Target, a TonB C-terminal domain-containing protein from candidate division NC10: MGRGAGDAGAGTGGASLAGVLRSIRTKIEQARIYPDAARREGIQGTVDLRFRIAADGSVEAMEILRSSGHRILDEASAQTIRRAAPYPRVPGWVRLPLSYRLDR

Starting nanobody binder, numbered sequentially along its chain: QVKLEESGGGLVQAGGSLRLSCAASERTFFAPWRAWFRQAPGAEREFVAVIDLNEGEPYYADSVKGRFTISRDNAKVTVYLQMNNLKREDTAVYFCAVGGEILLGDLRRSFDYWGQGTQVTVSS

In silico complex, binder last:
């Protein structure tokens, strides 16, 4: 999260939601790690989760809505969300899937 | 289930103003996002503005920043869209929408309930 401009550029129109959401997605993608043990075992799956962002950009709450079926992927996903903090602030829950595939 | 009714659309000259209203049939405290989308003929429905009912924090599409203002009433039942300096490209059916959470990368699908729409037509 940048406090960069302090600019009133978004004063009357508010912040660009698209830009904020894109920043969140980028941070999460950059923090992703496929666990080595899961890769060696051929373990794949998708974790569907949601999280809330605190005022300081940290993760305030997180819930796994649908497990991948493998604890190692579920835990890796939760770690990714926390590791990618701080985030730009968006009120409410942000939801996304995290998919772990070995087919490139 | 929430029912949404938009009103306030109509025919207006370019440069003019309109104020749209979206009334919910009941308060939905579990779904704090209220948004306006619009759809021009032959186009996909596009995001216009959104407000978080709890914090009142607004967000806008770049195309309407500085001209449109989203707001809410004290009871958090009605949401407004004040549209100033209207242009011909603002002509569209405007839809009110309600959502509980933001789907990352799919803003339109973040909204679960939609109104029937109100026509805004901007003439020269």
């Amino acid at each position: 999260m940048g406090r960069g401009a302090g600019d009133a550029g978004a004063g009357t129109g508010g912040a660009s939601l698209a830009g904020v959401l894109r920043s969140i997605r980028t941070k999460i993608e950059q923090a992703r790690i496929y666990p080595d043990a899961a890769r060696r075992e051929g373990i794949q799956g998708t974790v569907d989760l949601r999280f809330r962002i605190a005022a300081d950009g940290s993760v305030e709450a997180m819930e796994i809505l649908r497990s991948s079926g493998h604890r190692i992927l579920d835990e890796a996903s939760a770690q990714t969300i926390r590791r990618a903090a701080p985030y730009p602030r968006v009120p409410g829950w942000v939801r996304l899937p995290l998919s772990y595939r070995l087919d490139r | 289930q929430v029912k949404l009714e938009e009103s306030g659309g109509g025919l207006v000259q370019a440069g003019g103003s309109l104020r749209l209203s979206c009334a919910a049939s009941e308060r939905t405290f579990f779904a704090p996002w209220r948004a306006w989308f619009r759809q021009a003929p032959g186009a996909e429905r596009e995001f216009v503005a959104v407000i978080d009912l709890n914090e009142g924090e607004p967000y806008y599409a770049d195309s309407v920043k500085g001209r449109f203002t989203i707001s809410r009433d004290n009871a958090k039942v009605t949401v407004y869209l004040q549209m100033n300096n209207l242009k011909r490209e603002d002509t569209a059916v405007y839809f009110c929408a309600v959502g509980g959470e933001i789907l990352l990368g799919d803003l339109r699908r973040s909204f679960d309930y939609w109104g029937q729409g109100t026509q805004v037509t901007v003439s020269s």

All structures and binding effects here are computed predictions, not experimental measurements.

## Position 102

Q: Is changing binder isoleucine 102 to arginine predicted to raise binding?

A: No, it lowers predicted binding sharply. In CDR3, Ile102 rests against target Leu21 and forms backbone hydrogen bonds with target Trp93 and Arg95. The mutant has no reliable pose, perhaps because a long, charged side chain suits this nonpolar spot poorly.

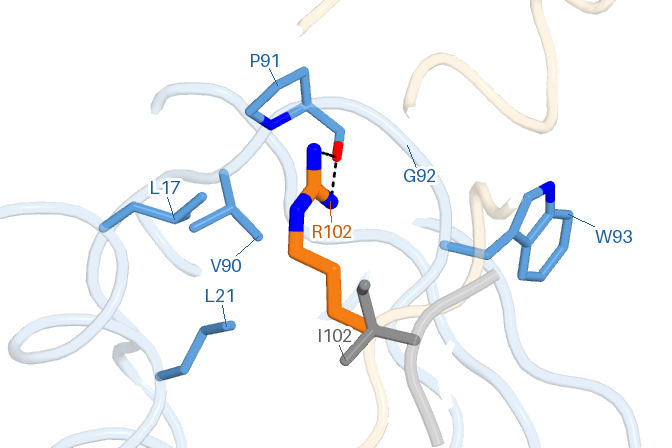
Binder isoleucine 102 (gray) to arginine (orange), with target residues including Leu21 and Trp93 in blue. Throughout, dashed lines are the polar contacts of just the one model drawn; only those that persist from model to model count as bonds in the text.

## Position 59

Q: Might changing binder tyrosine 59 to valine be expected to impair binding?

A: Yes, far poorer binding is expected. This CDR2 tyrosine lies against target Leu17 and Pro91. Valine is also hydrophobic but may be too short to reach both, and the mutant cannot be placed confidently.

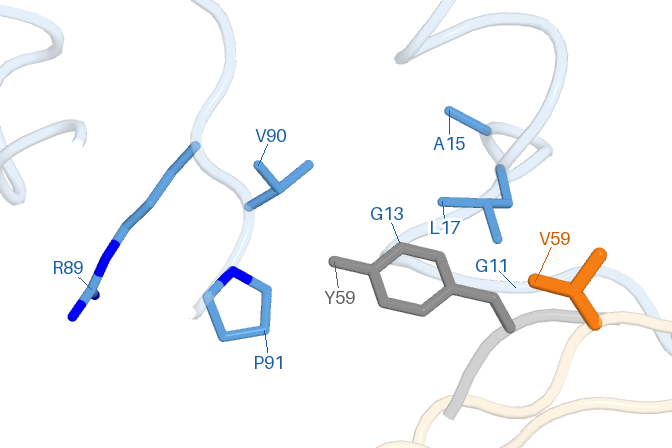
Binder tyrosine 59 to valine, near target Leu17 and Pro91.

## Position 101

Q: Does changing binder glutamate 101 to isoleucine destabilize the modelled association?

A: Yes, greatly, leaving no dependable pose. Glu101 in CDR3 forms salt bridges with target Arg50 and Arg95 and lies against target Trp93. Isoleucine removes the charge, but its branching near the backbone may be the greater problem among these large side chains.

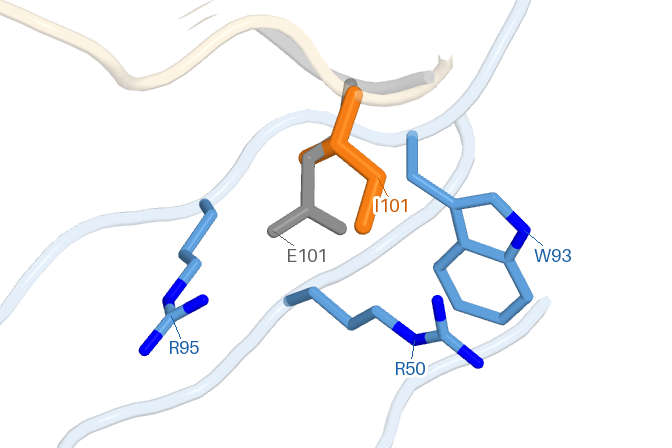
Binder glutamate 101 to isoleucine, beside target Arg50, Trp93 and Arg95.

## Position 104

Q: Would changing binder leucine 104 to arginine weaken or strengthen predicted binding?

A: Weaken it greatly, most likely. Leu104 in CDR3 nestles among target Leu21, Ile24, Arg25, Val94 and Leu96, between helix and strand, while its backbone hydrogen-bonds to target Arg95. Burying a charge in this largely hydrophobic pocket is probably costly, and no convincing pose emerges.

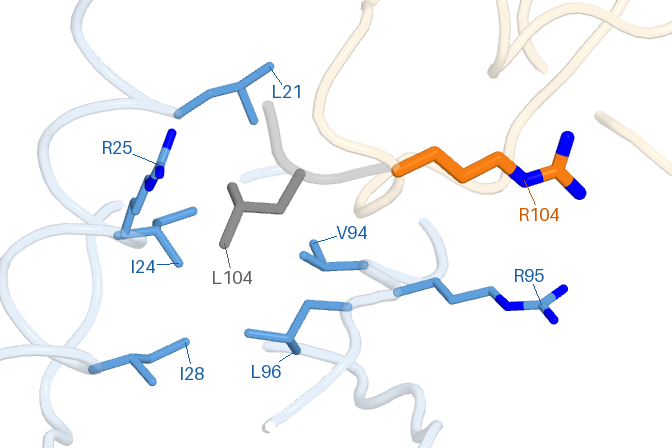
Binder leucine 104 to arginine, overlaid on the earlier pose near target Leu21, Ile24 and Leu96.

## Positions 59, 101 and 104

Q: Do the binder replacements tyrosine 59 to glutamine, glutamate 101 to isoleucine and leucine 104 to tyrosine raise predicted binding?

A: They don't; it falls steeply, and the pose is uncertain. The original residues engage target Leu17 and Pro91, the arginine pair and the pocket, respectively. Ile101 is damaging alone, so the other replacements' share is unclear.

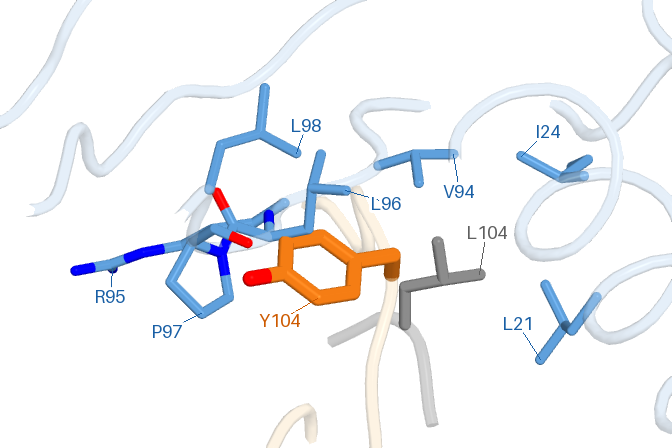
Binder leucine 104 to tyrosine, overlaid on the earlier pose near target Leu21, Val94 and Leu96.

## Position 103

Q: Might changing binder leucine 103 to valine give poorer predicted binding?

A: No; it is predicted to bind better and replaces the starting design as the baseline. Both side chains lean from CDR3 against target Arg95. The pose shifts, but the contacts do not explain the gain.

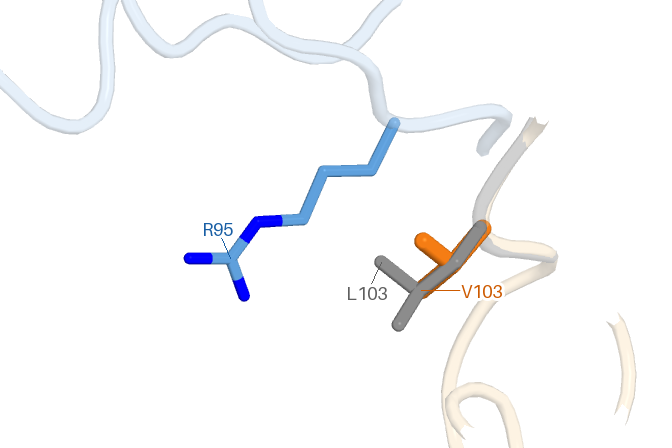
Binder leucine 103 to valine, beside target Arg95.

## Position 107

Q: Does changing binder leucine 107 to arginine make the modelled association less stable?

A: Yes, much less stable. Leu107 in CDR3 joins binder Tyr59 in covering target Leu17. Arginine plausibly disrupts this hydrophobic cluster, and the mutant finds no trustworthy pose.

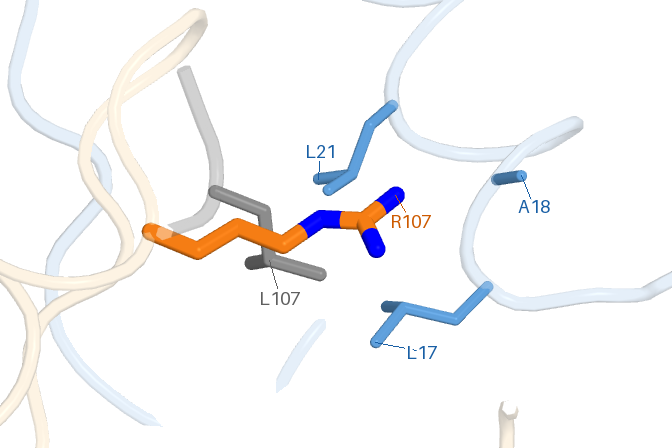
Binder leucine 107 to arginine, near target Leu17, Ala18 and Leu21.

## Positions 59, 101 and 102

Q: With tyrosine 59 to valine, glutamate 101 to leucine and isoleucine 102 to asparagine, would the binder be predicted to bind more weakly or strongly?

A: Far more weakly, most likely, with no clear pose. The replacements put packing against target Leu17, Leu21 and Pro91 at risk, along with the salt bridges to target Arg50 and Arg95. Val59 already fares badly alone, so the others cannot be judged.

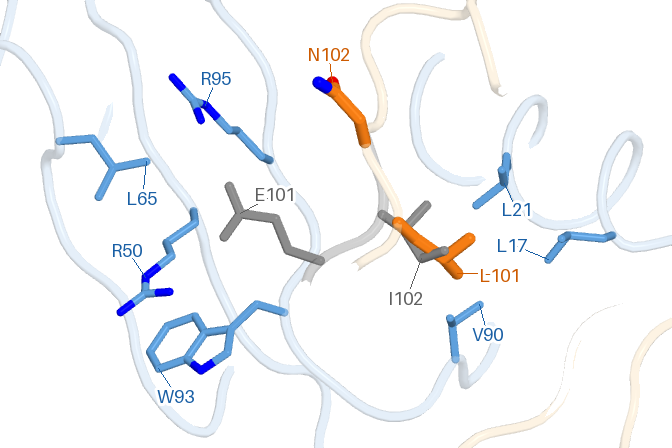
Binder glutamate 101 to leucine and isoleucine 102 to asparagine, overlaid on the earlier pose near target Leu21, Arg50 and Trp93.

## Position 52

Q: Does changing binder aspartate 52 to phenylalanine raise predicted binding?

A: It does, and Phe52 joins Val103 in the baseline. Asp52 in CDR2 touches target Pro91, whereas phenylalanine also covers target Gly92. A flat, nonpolar ring probably suits this proline–glycine stretch of loop better than a carboxylate, which prefers water.

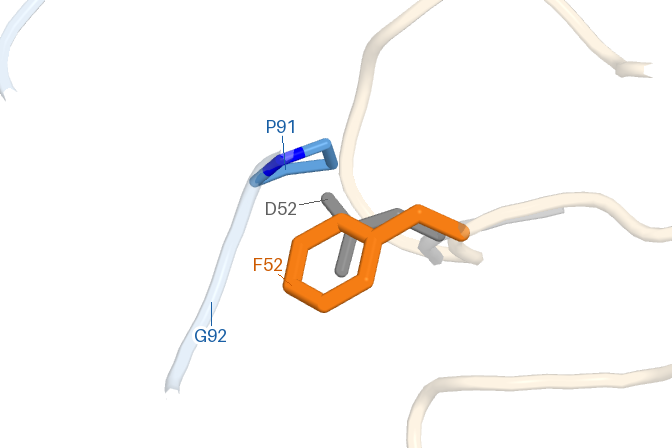
Binder aspartate 52 to phenylalanine, beside target Pro91 and Gly92.

## Position 105

Q: Might changing binder glycine 105 to aspartate be expected to impair binding?

A: No; predicted binding is similar, and the baseline stays. Gly105 in CDR3 only grazes target Arg25, while aspartate forms a salt bridge with it. The cost of drawing both charges out of water may offset their attraction.

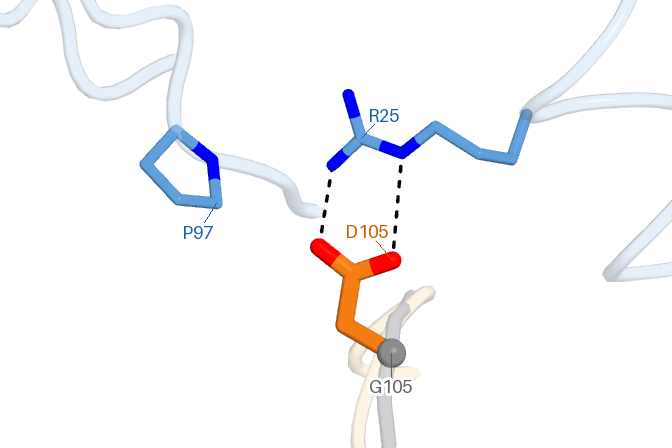
Binder glycine 105 to aspartate, near target Arg25 and Pro97.

## Position 54

Q: Does changing binder asparagine 54 to threonine destabilize the modelled association?

A: No, computed stability is about the same, and Asn54 stays. Neither residue makes lasting target contact from this CDR2 position. The pose shifts and binder Tyr59 meets target Ser16, without evident benefit.

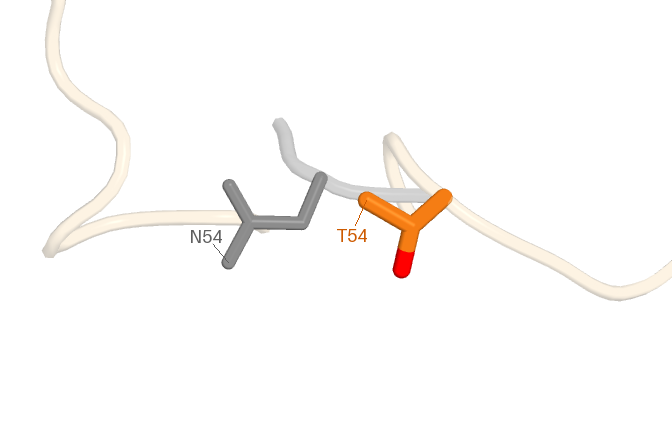
Binder asparagine 54 to threonine, with no target residue close enough to draw.

## Position 104 revisited

Q: Would changing binder leucine 104 to tyrosine alone weaken or strengthen predicted binding?

A: Weaken it greatly, most likely. Tyrosine keeps the backbone bond to target Arg95 and contact with target Arg25, but loses target Leu21, Ile24, Val94 and Leu96. Its ring seems to fit the pocket poorly. Added packing by binder Tyr59 and Val103 does not compensate.

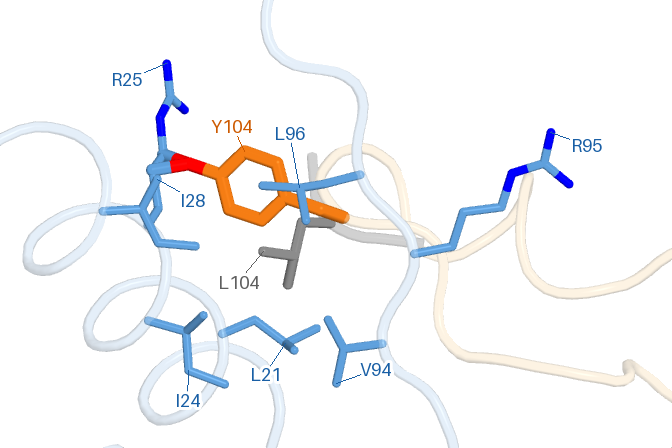
Binder leucine 104 to tyrosine, near target Leu21, Ile24, Arg25 and Leu96.

## Positions 52, 104 and 105

Q: Do the binder replacements phenylalanine 52 to valine, leucine 104 to arginine and glycine 105 to alanine raise predicted binding?

A: They don't; it drops sharply, leaving no reliable pose. Both the ring over target Pro91 and the pocket-filling leucine are gone. Arg104, damaging alone, could be explanation enough.

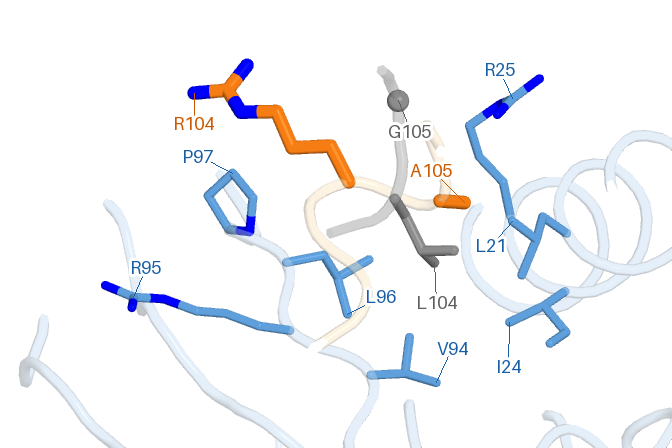
Binder leucine 104 to arginine and glycine 105 to alanine, near target Leu21, Arg25 and Leu96.

## Positions 52, 104 and 107

Q: Might the binder replacements phenylalanine 52 to glutamine, leucine 104 to tryptophan and leucine 107 to isoleucine impair predicted binding?

A: Yes, much poorer binding is expected. In a different pose, binder Trp104 meets target Leu17, Leu21, Val90 and Val94 and hydrogen-bonds to the target backbone, while binder Gln52 and Ile107 lack steady contact. Tryptophan may gain its contacts at their expense, though no mutant isolates it.

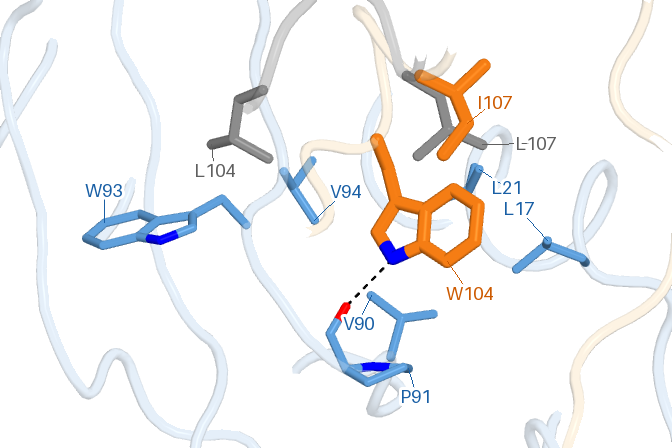
Binder leucine 104 to tryptophan and leucine 107 to isoleucine, with the old binder overlaid on the new pose near target Leu17, Leu21 and Val94.

## Position 28

Q: Does changing binder threonine 28 to aspartate make the modelled association less stable?

A: No, computed stability hardly changes, and Thr28 stays. Neither residue engages the target consistently from this CDR1 site, so the added charge apparently has no partner.

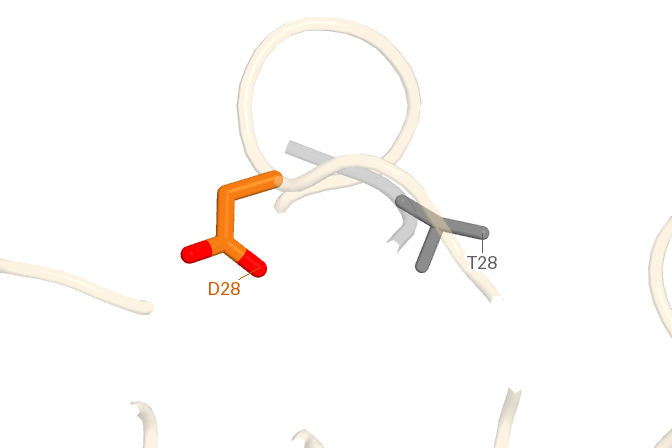
Binder threonine 28 to aspartate, with no target residue near enough to show.

## Position 101 revisited

Q: Would changing binder glutamate 101 to methionine weaken or strengthen predicted binding?

A: Probably neither, so Glu101 stays. Methionine loses the salt bridges yet lies against target Arg50, Trp93 and Arg95. Compared with isoleucine on the starting design, this suggests that an unbranched, flexible shape matters more here than charge.

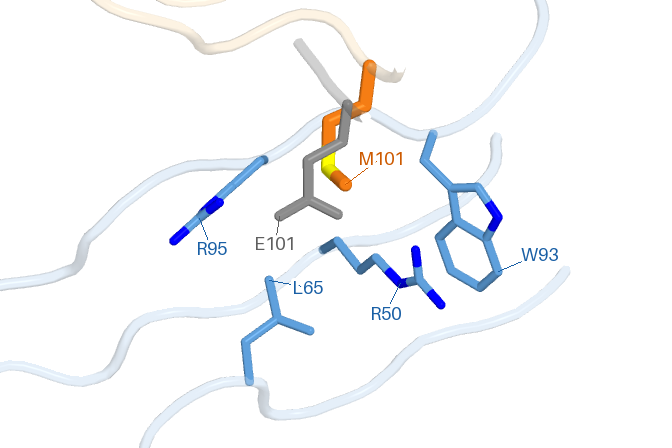
Binder glutamate 101 to methionine, beside target Arg50, Trp93 and Arg95.

## Position 103 revisited

Q: Does changing binder valine 103 to glutamate raise predicted binding?

A: It doesn't; predicted binding is flat, and Val103 stays. Valine now only brushes target Arg95, whereas glutamate presses against it. Binder Leu104 and Arg109 gain backbone hydrogen bonds to target Arg25 and Arg95, respectively, but binder Glu101 loses its packing against the latter, perhaps cancelling the gains.

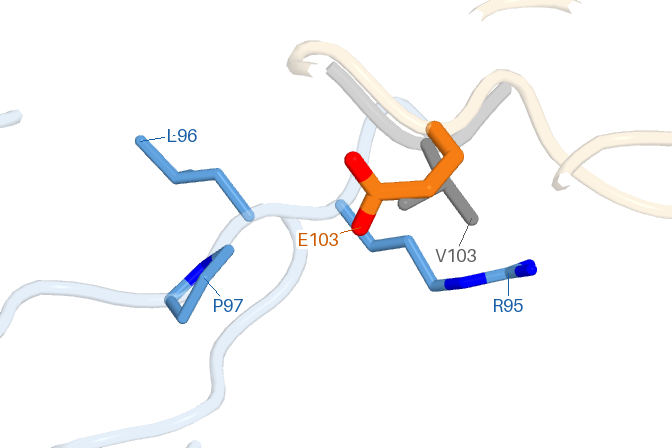
Binder valine 103 to glutamate, near target Arg95, Leu96 and Pro97.

## Positions 58, 105 and 108

Q: Might the binder replacements proline 58 to threonine, glycine 105 to aspartate and arginine 108 to glutamate impair predicted binding?

A: No; better binding is expected, and all three enter the baseline. Asp105 forms a salt bridge with target Arg25, and binder Glu57 now touches target Pro91. Positions 58 and 108 lack steady target contact before and after. Since Asp105 alone changes little, altered CDR2 flexibility or a more negative CDR3 near the target's arginines may contribute, but no single replacement can be credited.

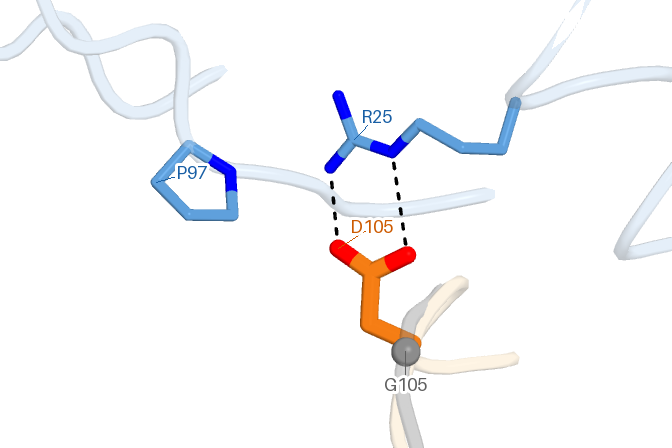
Binder glycine 105 to aspartate, beside target Arg25 and Pro97.

## What the predictions favor

The best design, predicted to bind far better than the start, carries Phe52, Thr58, Val103, Asp105 and Glu108: QVKLEESGGGLVQAGGSLRLSCAASERTFFAPWRAWFRQAPGAEREFVAVIFLNEGETYYADSVKGRFTISRDNAKVTVYLQMNNLKREDTAVYFCAVGGEIVLDDLERSFDYWGQGTQVTVSS

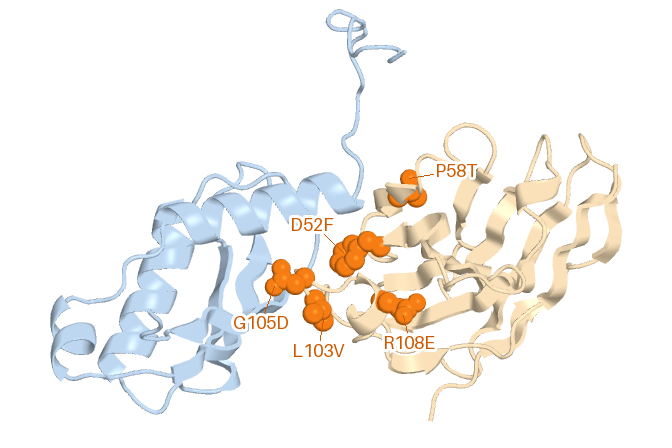
The final complex, with the target pale blue, the binder pale orange and side chains differing from the start as orange spheres.

The predictions favor a CDR3 that pairs its backbone with target Trp93 and Arg95 and presents aliphatic side chains: Leu104 in the helix–strand pocket, Ile102 against target Leu21 and Leu107 against target Leu17. Aromatic binder residues Trp33, Phe52 and Tyr59 cover target Pro91 and Leu17.

Binder position 101 suits an unbranched glutamate or methionine, and position 103 prefers valine to leucine while tolerating glutamate. Acidic residues at binder positions 105 and 108 are favored in combination with Thr58, although an added salt bridge alone brings no clear gain. In the binder, the predictions argue against arginine at 102, 104 or 107, bulky rings at 104, isoleucine at 101 and valine at 59.